The target is tubulin-specific chaperone A from Alveolata.

Target sequence: MPLDPALKQLQIKVGAAKRTKKEYEAYVKEEGTQRSKIDAMRTTGEEEADIKKQMEVLNDTLTVLPDARHRLQKYATELRDFLAESHQEVPVVEGEDPEVQIILEARQLLREVDQTLGTQTAEEEPAEDVAGTGGTADVGDF

Starting minibinder sequence: SNEELIAELIRTGEALLAASGDEAIDLRERFAQLYGEIITSEGLSDEQAERAFNFTREVYRKYRAQQ

This is the structural model for those sequences.
């Protein structure tokens, strides 16, 4: 009936990791939006002073991205460690038990965080524009 | 309550932007600690989290522009 203290801690850590994931993703999206806006302003011939102001906004976003990434990493690590200490061995079965549902949510969230951090910072970018290796098509791509 | 924490975040952020010297350093640290307390608080709604995040982002942007 009363919420188990360990379950309450799990809920809090899931929330913190989820929020910092949203935070990091918001800055990444803002960077993209700001770059697109600057490109559009140049294409439409807006004043240089206005473009410079928008570039300063982009620079501010770029300077906070590492902090946002670090905060996400911190809370994801805390959640991961908590699960390993408290819930690692709980069999995951679909059911009505609230503890199982929170554990499932936590595990899914951590997979999403790994994708967000690994995909956005990992080497799975296209290795390079190597035409000869990419399936025989030697495209005249510079 | 979470609304009280958000109100305190707002007051602290506004004080930070008005401060200088050692006071600003202390307030920046407190502001960051308060944001951390909010995002780890029980029962925080998505709407509350978004408000706290957007305000924090705006404060840091303004604070850096003053430096």
């Amino acid at each position: 009936m009363p919420l188990d203290p360990a379950l309450k801690q799990l809920q809090i850590k899931v929330g913190a990791a989820k929020r910092t994931k949203k935070e990091y993703e918001a800055y990444v999206k803002e960077e993209g939006t700001q770059r697109s806006k600057i490109d559009a302003m140049r294409t439409t011939g807006e004043e240089e002073a206005d473009i410079k102001k928008q570039m300063e906004v982009l620079n501010d976003t770029l300077t906070v991205l590492p902090d946002a990434r670090h905060r996400l990493q911190k809370y994801a690590t805390e959640l991961r460690d908590f699960l390993a200490e408290s819930h690692q061995e709980v069999p995951v079965v679909e059911g009505e038990d609230p503890e199982v549902q929170i554990i499932l949510e936590a595990r899914q969230l951590l997979r999403e965080v790994d994708q967000t951090l690994g995909t956005q910072t990992a080497e799975e970018e296209p290795a390079e524009d190597v035409a000869g290796t990419g399936g025989t098509a030697d495209v005249g791509d510079f | 309550s979470n609304e009280e924490l958000i109100a305190e975040l707002i007051r602290t952020g506004e004080a930070l932007l008005a401060a200088s010297g050692d006071e600003a350093i202390d307030l920046r640290e407190r502001f960051a600690q308060l944001y951390g307390e909010i995002i780890t608080s029980e029962g925080l709604s998505d709407e509350q989290a978004e408000r706290a995040f957007n305000f924090t982002r705006e404060v840091y942007r303004k604070y850096r522009a003053q430096q």

All structures and outcomes described here are predictions, and none rests on measurement.

The first mutant combines I39N, in binder helix 2, with E42Y, in the following loop. Ile39 lies against target Arg19 and Tyr75 and hydrogen-bonds to Arg19 through its backbone, while Glu42 touches target Ile12 and forms a salt bridge with Lys8. The mutant ranks higher than the starting design and becomes the running best. Tyr42 gives up the salt bridge but spreads across target Leu3, Lys8, Gln11 and Ile12, with a hydrogen bond to Gln11. Asn39 adds a hydrogen bond to Arg19 and leaves Tyr75, and binder Leu44 loses its backbone bond to Arg19. The broad aromatic contact plausibly outweighs these losses, although the comparison does not separate the mutations.

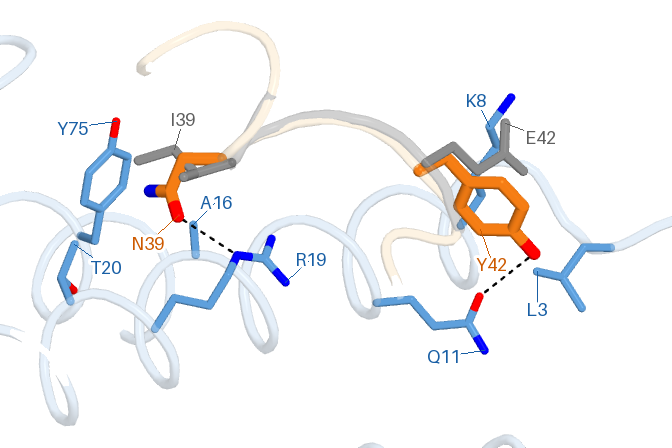
I39N and E42Y near target Leu3, Lys8, Gln11, Arg19 and Tyr75, with the old binder laid onto the new pose, old side chains in gray, new ones in orange and target residues in blue. Here and below, any dashes link polar atoms that lie close in one sampled model; the text follows the consensus of the predictions, so the two can differ.

L44H changes a loop leucine that rests on target Arg19, and Y60S changes a helix 3 tyrosine that rests on target Phe142. The calculation strongly disfavors the pair and yields no reliable placement of the binder. Both mutations reduce nonpolar surface at a contact, so either could be responsible.

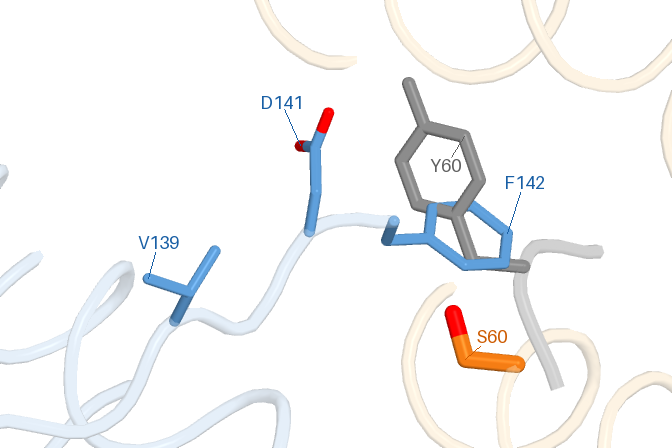
Y60S beside target Val139, Asp141 and Phe142.

In helix 3, D46E lengthens an aspartate with no persistent target contact, while A49L enlarges an alanine that sits against target Arg19. Predicted binding is greatly reduced, and the arrangement of the complex becomes uncertain. Leucine may be too bulky for the space beside Arg19, although an effect of Glu46 cannot be excluded.

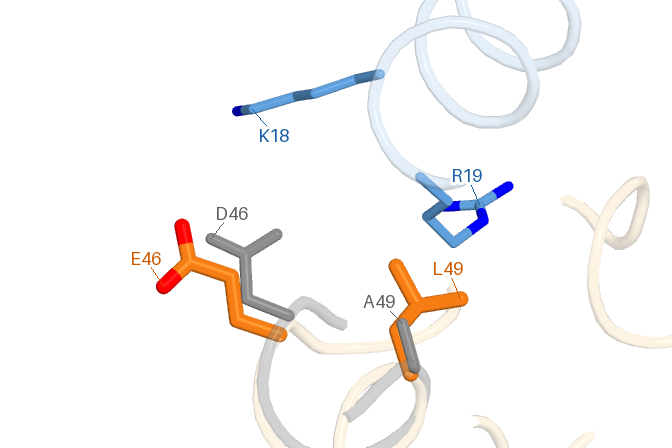
A49L and D46E near target Lys18 and Arg19, with the mutant laid onto the earlier pose.

R57A and R64Y replace helix 3 arginines that form salt bridges with target Glu30 and Asp60, respectively. This mutant is far inferior by the score, and its contacts cannot be assigned with confidence. Neither replacement is charged, so a likely cause is lost complementarity to these acidic target residues.

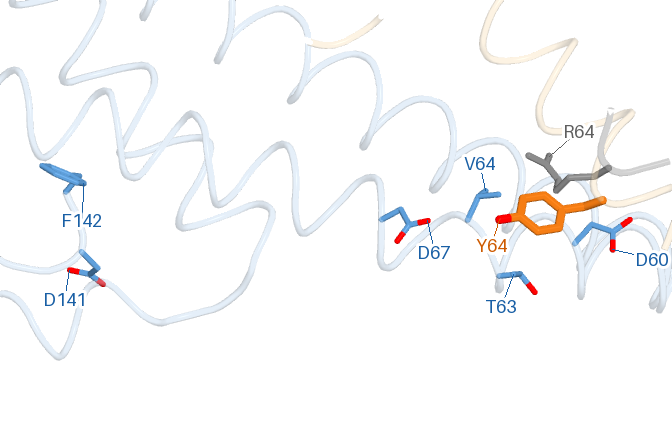
R64Y among target Asp60, Thr63, Val64 and Phe142.

The next mutant pairs L44Y, at the loop contact with target Arg19, with Y63L, at a helix 3 position that has no regular partner on the target. It ranks far below the running best and has no dependable pose. An aromatic ring may fit poorly where leucine meets Arg19, or binder Tyr63 may support the binder's own fold.

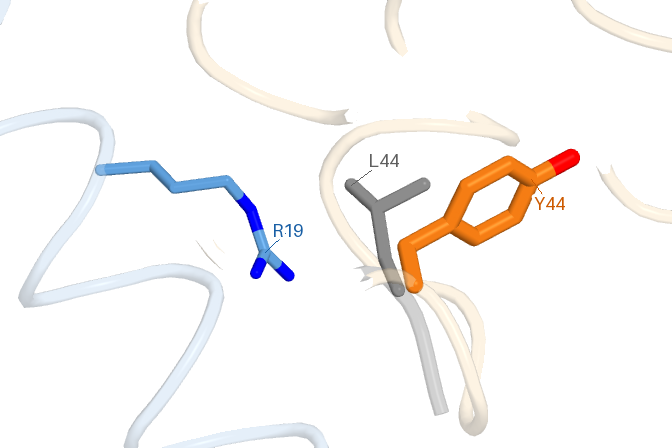
L44Y beside target Arg19, with the mutant laid onto the earlier pose.

L44Y is then combined with Y60R, altering both the leucine on target Arg19 and the tyrosine on target Phe142. Predicted binding is sharply reduced, again without a well-defined complex. Each mutant so far that replaces binder Leu44 fares badly, which suggests a preference for leucine, but each also carries a second mutation.

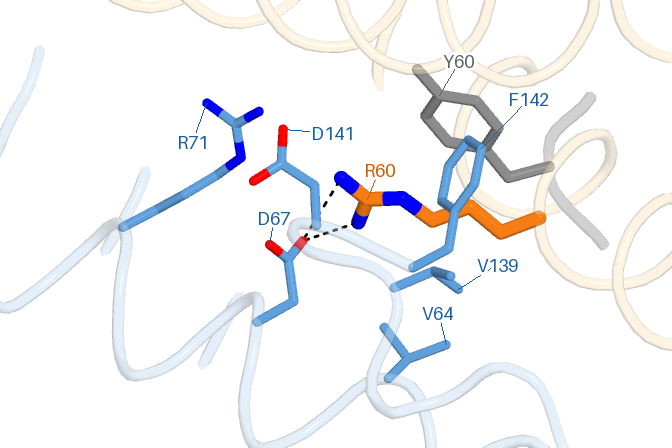
Y60R near target Asp67, Arg71, Asp141 and Phe142.

In helix 2, E37Q neutralizes a glutamate that makes no sustained target contact, and N39I restores isoleucine in place of the asparagine hydrogen-bonded to target Arg19. The calculation favors this mutant, which becomes the running best and carries Tyr42 forward. Ile39 keeps the backbone bond to Arg19 and regains target Tyr75, while binder Leu44 recovers its own backbone bond to Arg19. A hydrophobic side chain against the Tyr75 ring may be worth more than an extra polar bond. Gln37 still has no lasting contact, so any contribution from it is probably indirect.

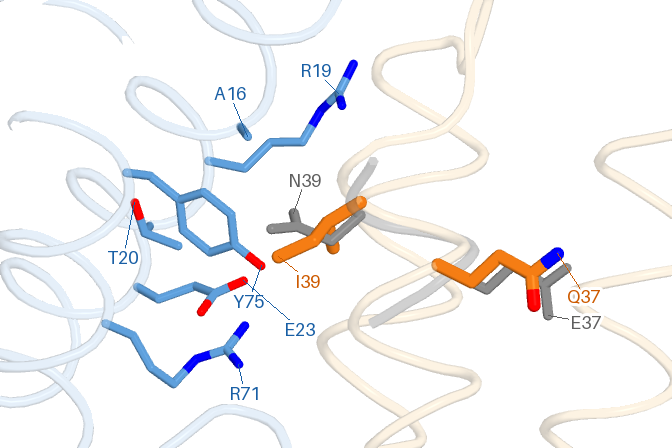
N39I and E37Q with target Arg19, Glu23, Arg71 and Tyr75.

Y42E and Y60E each exchange a binder tyrosine for glutamate. Tyr42 covers target Leu3, Lys8, Gln11 and Ile12, while Tyr60 lies on target Gly140 and Phe142 and hydrogen-bonds to the Gly140 backbone. The mutant ranks lower. The binder shifts on the target, Glu42 holds only Lys8, with which it forms a salt bridge, and Glu60 has no stable partner. Lost aromatic packing is a reasonable explanation.

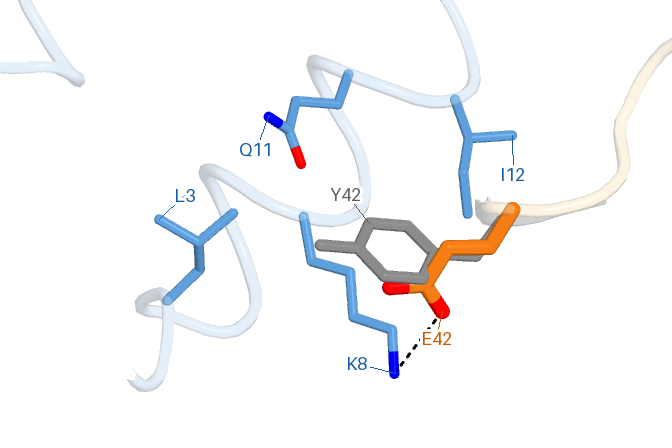
Y42E beside target Leu3, Lys8, Gln11 and Ile12.

T40V substitutes a methyl group for the hydroxyl of a helix 2 threonine that touches target Tyr75. Predicted binding is essentially unchanged, and the running best keeps Thr40. Valine makes the same contact, which suggests that the small, branched shape matters more here than the hydroxyl.

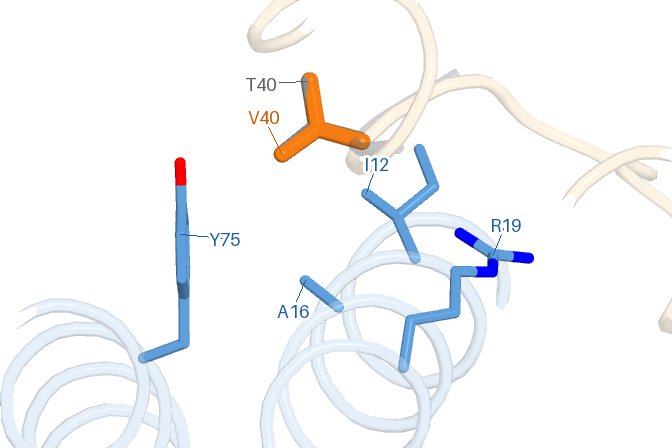
T40V with target Ile12, Ala16, Arg19 and Tyr75.

Y35R replaces a helix 2 tyrosine that hydrogen-bonds to target Glu23 and lies against both Glu23 and Phe142. It is accompanied by Y42T, at the loop contact with the target patch from Leu3 to Ile12. The combination is heavily disfavored, and the binder cannot be placed reliably. Arginine could in principle pair with Glu23, but neither replacement is likely to reproduce the packing of a ring.

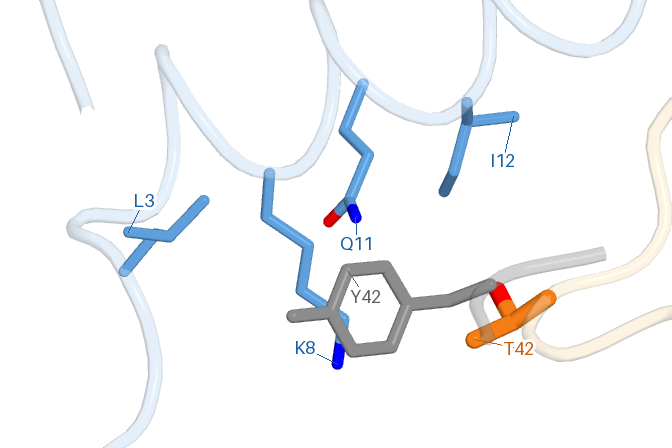
Y42T near target Leu3, Lys8, Gln11 and Ile12.

Another mutant joins Y42E, on that same patch, to T56N, at a helix 3 threonine that only grazes target Phe142. It is much inferior by the score and gives no trustworthy geometry. Removal of the Tyr42 ring may account for this, though asparagine is also a poor helix former and could add to the cost.

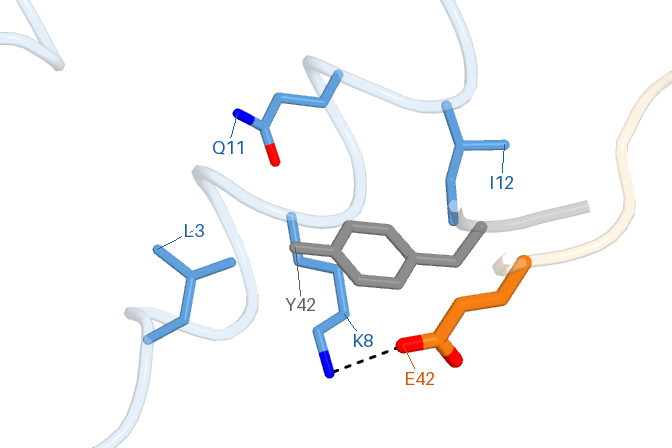
The Y42E mutation of this pair, with target Leu3, Lys8, Gln11 and Ile12.

Y42E is next made alone, isolating the tyrosine that spans target Leu3, Lys8, Gln11 and Ile12. The mutant ranks far lower. Glu42 contacts only Lys8, and neither that salt bridge nor a new contact between binder Arg64 and target Thr63 compensates. The patch appears to prefer a ring that covers nonpolar surface and also bonds to Gln11 over a charge pair that must compete with water. The contacts do not explain why the loss is larger here than when Y60E is also present.

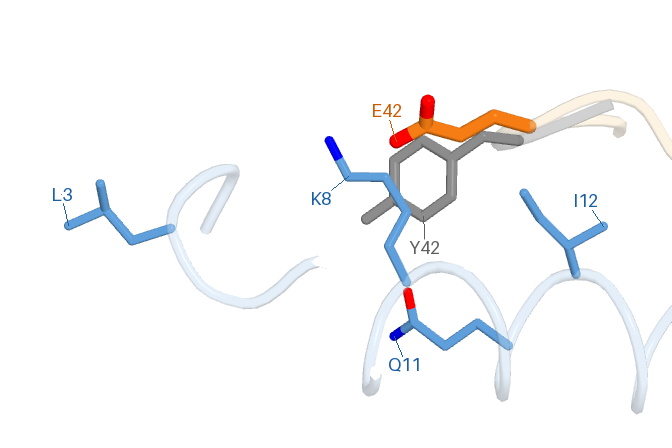
Y42E as a single mutation, beside target Leu3, Lys8, Gln11 and Ile12.

Y35M alters the helix 2 contact with target Glu23 and Phe142, while R57Y replaces the helix 3 arginine that leans on target Tyr27 and pairs with Glu30. Predicted binding is severely reduced, and no convincing complex emerges. Methionine cannot donate the hydrogen bond to Glu23, nor can tyrosine form the salt bridge, so bulk alone may be insufficient at one or both sites.

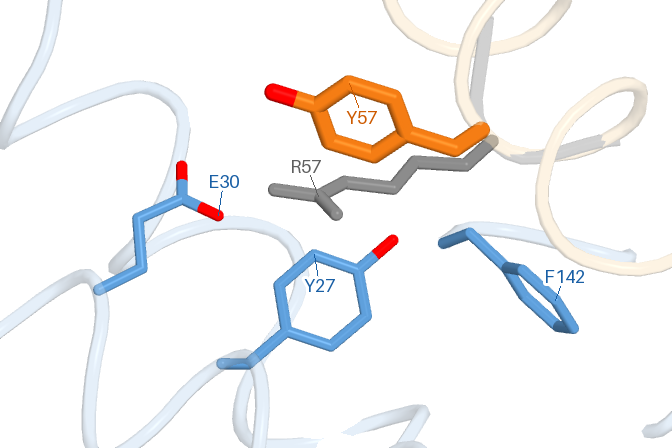
R57Y near target Tyr27, Glu30 and Phe142, with the mutant laid onto the earlier pose.

G36E adds a side chain to a helix 2 glycine that makes only marginal contact with target Tyr75. Predicted binding is improved, and the mutant becomes the running best. Glu36 forms a salt bridge with target Arg71 and a hydrogen bond with Tyr75. The gain belongs to this mutation alone and probably arises because the carboxylate reaches polar groups that glycine cannot. Replacing glycine may also steady the helix.

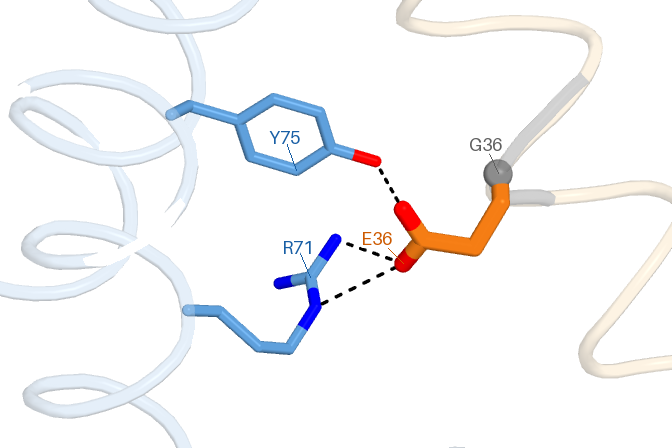
G36E with target Arg71 and Tyr75.

R64L replaces the helix 3 arginine that pairs with target Asp60 and hydrogen-bonds to the backbone of target Phe142. The mutant ranks about level with the running best, and Arg64 is retained. Leu64 settles against target Asp60 and Thr63. Elsewhere, binder Glu36 moves its salt bridge from target Arg71 to Lys74 while lying against Arg71 and Tyr75, and binder Ile39 loses Tyr75. The new contacts seem to offset those lost, so a charge at position 64 appears dispensable. The earlier result for R57A with R64Y may therefore reflect the loss of Arg57 or a poor fit of Tyr64.

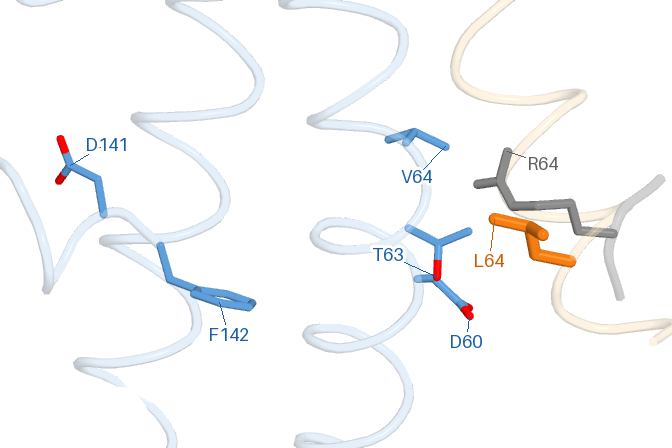
R64L among target Asp60, Thr63, Val64 and Phe142.

E36G removes the glutamate that engages target Arg71 and Tyr75, and L44I moves the branch point of the loop side chain resting on target Arg19. The pair is strongly disfavored by the calculation. Gly36 scarcely reaches Tyr75, and Ile44 keeps the backbone bond to Arg19 but no longer nestles against it. Reversing G36E presumably explains part of the decline, and the altered shape at position 44 may add to it.

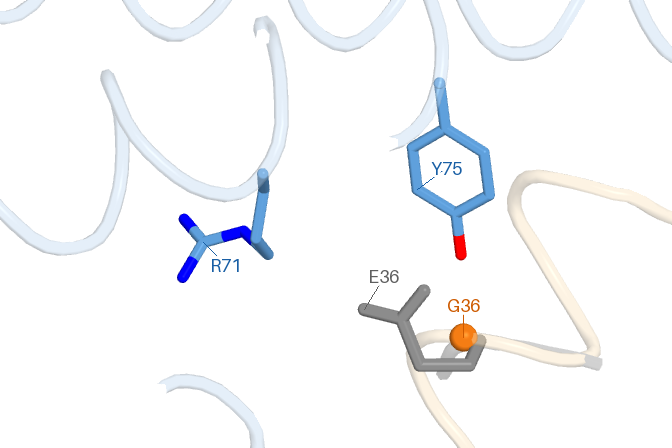
E36G with target Arg71 and Tyr75.

T40D and Y42E introduce acidic residues in place of the threonine on target Tyr75 and the tyrosine on the target patch from Leu3 to Ile12. By the score, this mutant is far inferior to the running best. Asp40 still touches Tyr75, while Glu42 pairs with target Lys8 and touches Ile12 but lacks the contacts with Leu3 and Gln11. Because Y42E alone causes a large loss, it may suffice as an explanation, and the effect of Asp40 remains unresolved.

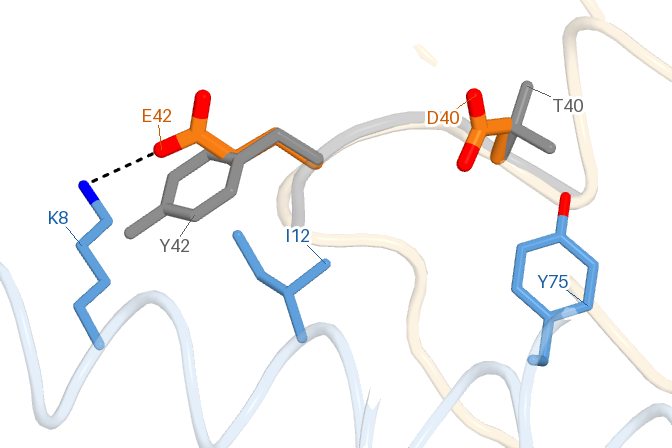
Y42E and T40D near target Lys8, Ile12 and Tyr75, with the old binder laid onto the new pose.

The best design overall carries G36E, E37Q and E42Y, with position 39 returned to isoleucine. It ranks far higher than the starting design, and its interface is predicted with confidence.

Final sequence: SNEELIAELIRTGEALLAASGDEAIDLRERFAQLYEQIITSYGLSDEQAERAFNFTREVYRKYRAQQ

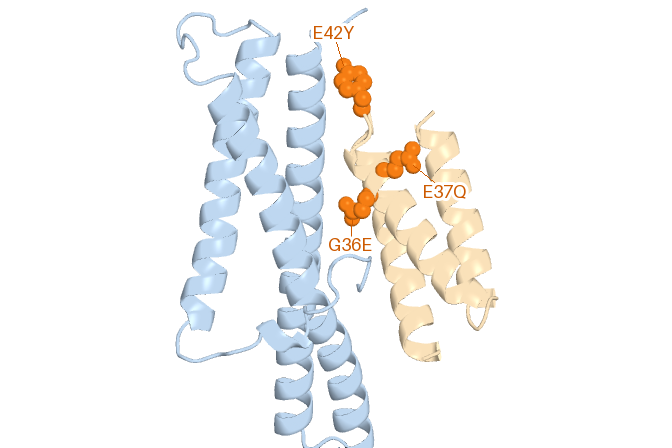
The whole final complex, with the target in pale blue, the binder in pale orange and the side chains that differ from the start as orange spheres.

Against this target, the predictions most clearly favor a tyrosine at binder position 42, covering target Leu3, Lys8, Gln11 and Ile12, and a glutamate at position 36, reaching target Arg71 and Tyr75. Single mutations support both. Paired mutations suggest, less directly, keeping the binder's aliphatic Ile39 and Leu44 and its small Ala49 around target Arg19. They likewise support tyrosines at positions 35 and 60, which combine hydrogen bonds with packing against target Phe142, and an arginine at position 57 facing target Glu30. The modelled interface also includes binder Phe53 on target Glu23, Ala26 and Tyr27, binder Arg28 with target Asp141, and binder Arg61 with target Glu30 and Asp60, although no mutant tests these.

There is some latitude at position 40, which accepts threonine or valine, and at position 64, which accepts arginine or leucine. The predictions disfavor trading the ring at position 42 for a salt bridge or leaving glycine at position 36. With less certainty about the individual causes, they also disfavor reshaping the side chains around target Arg19 and replacing binder Tyr35, Arg57 or Tyr60.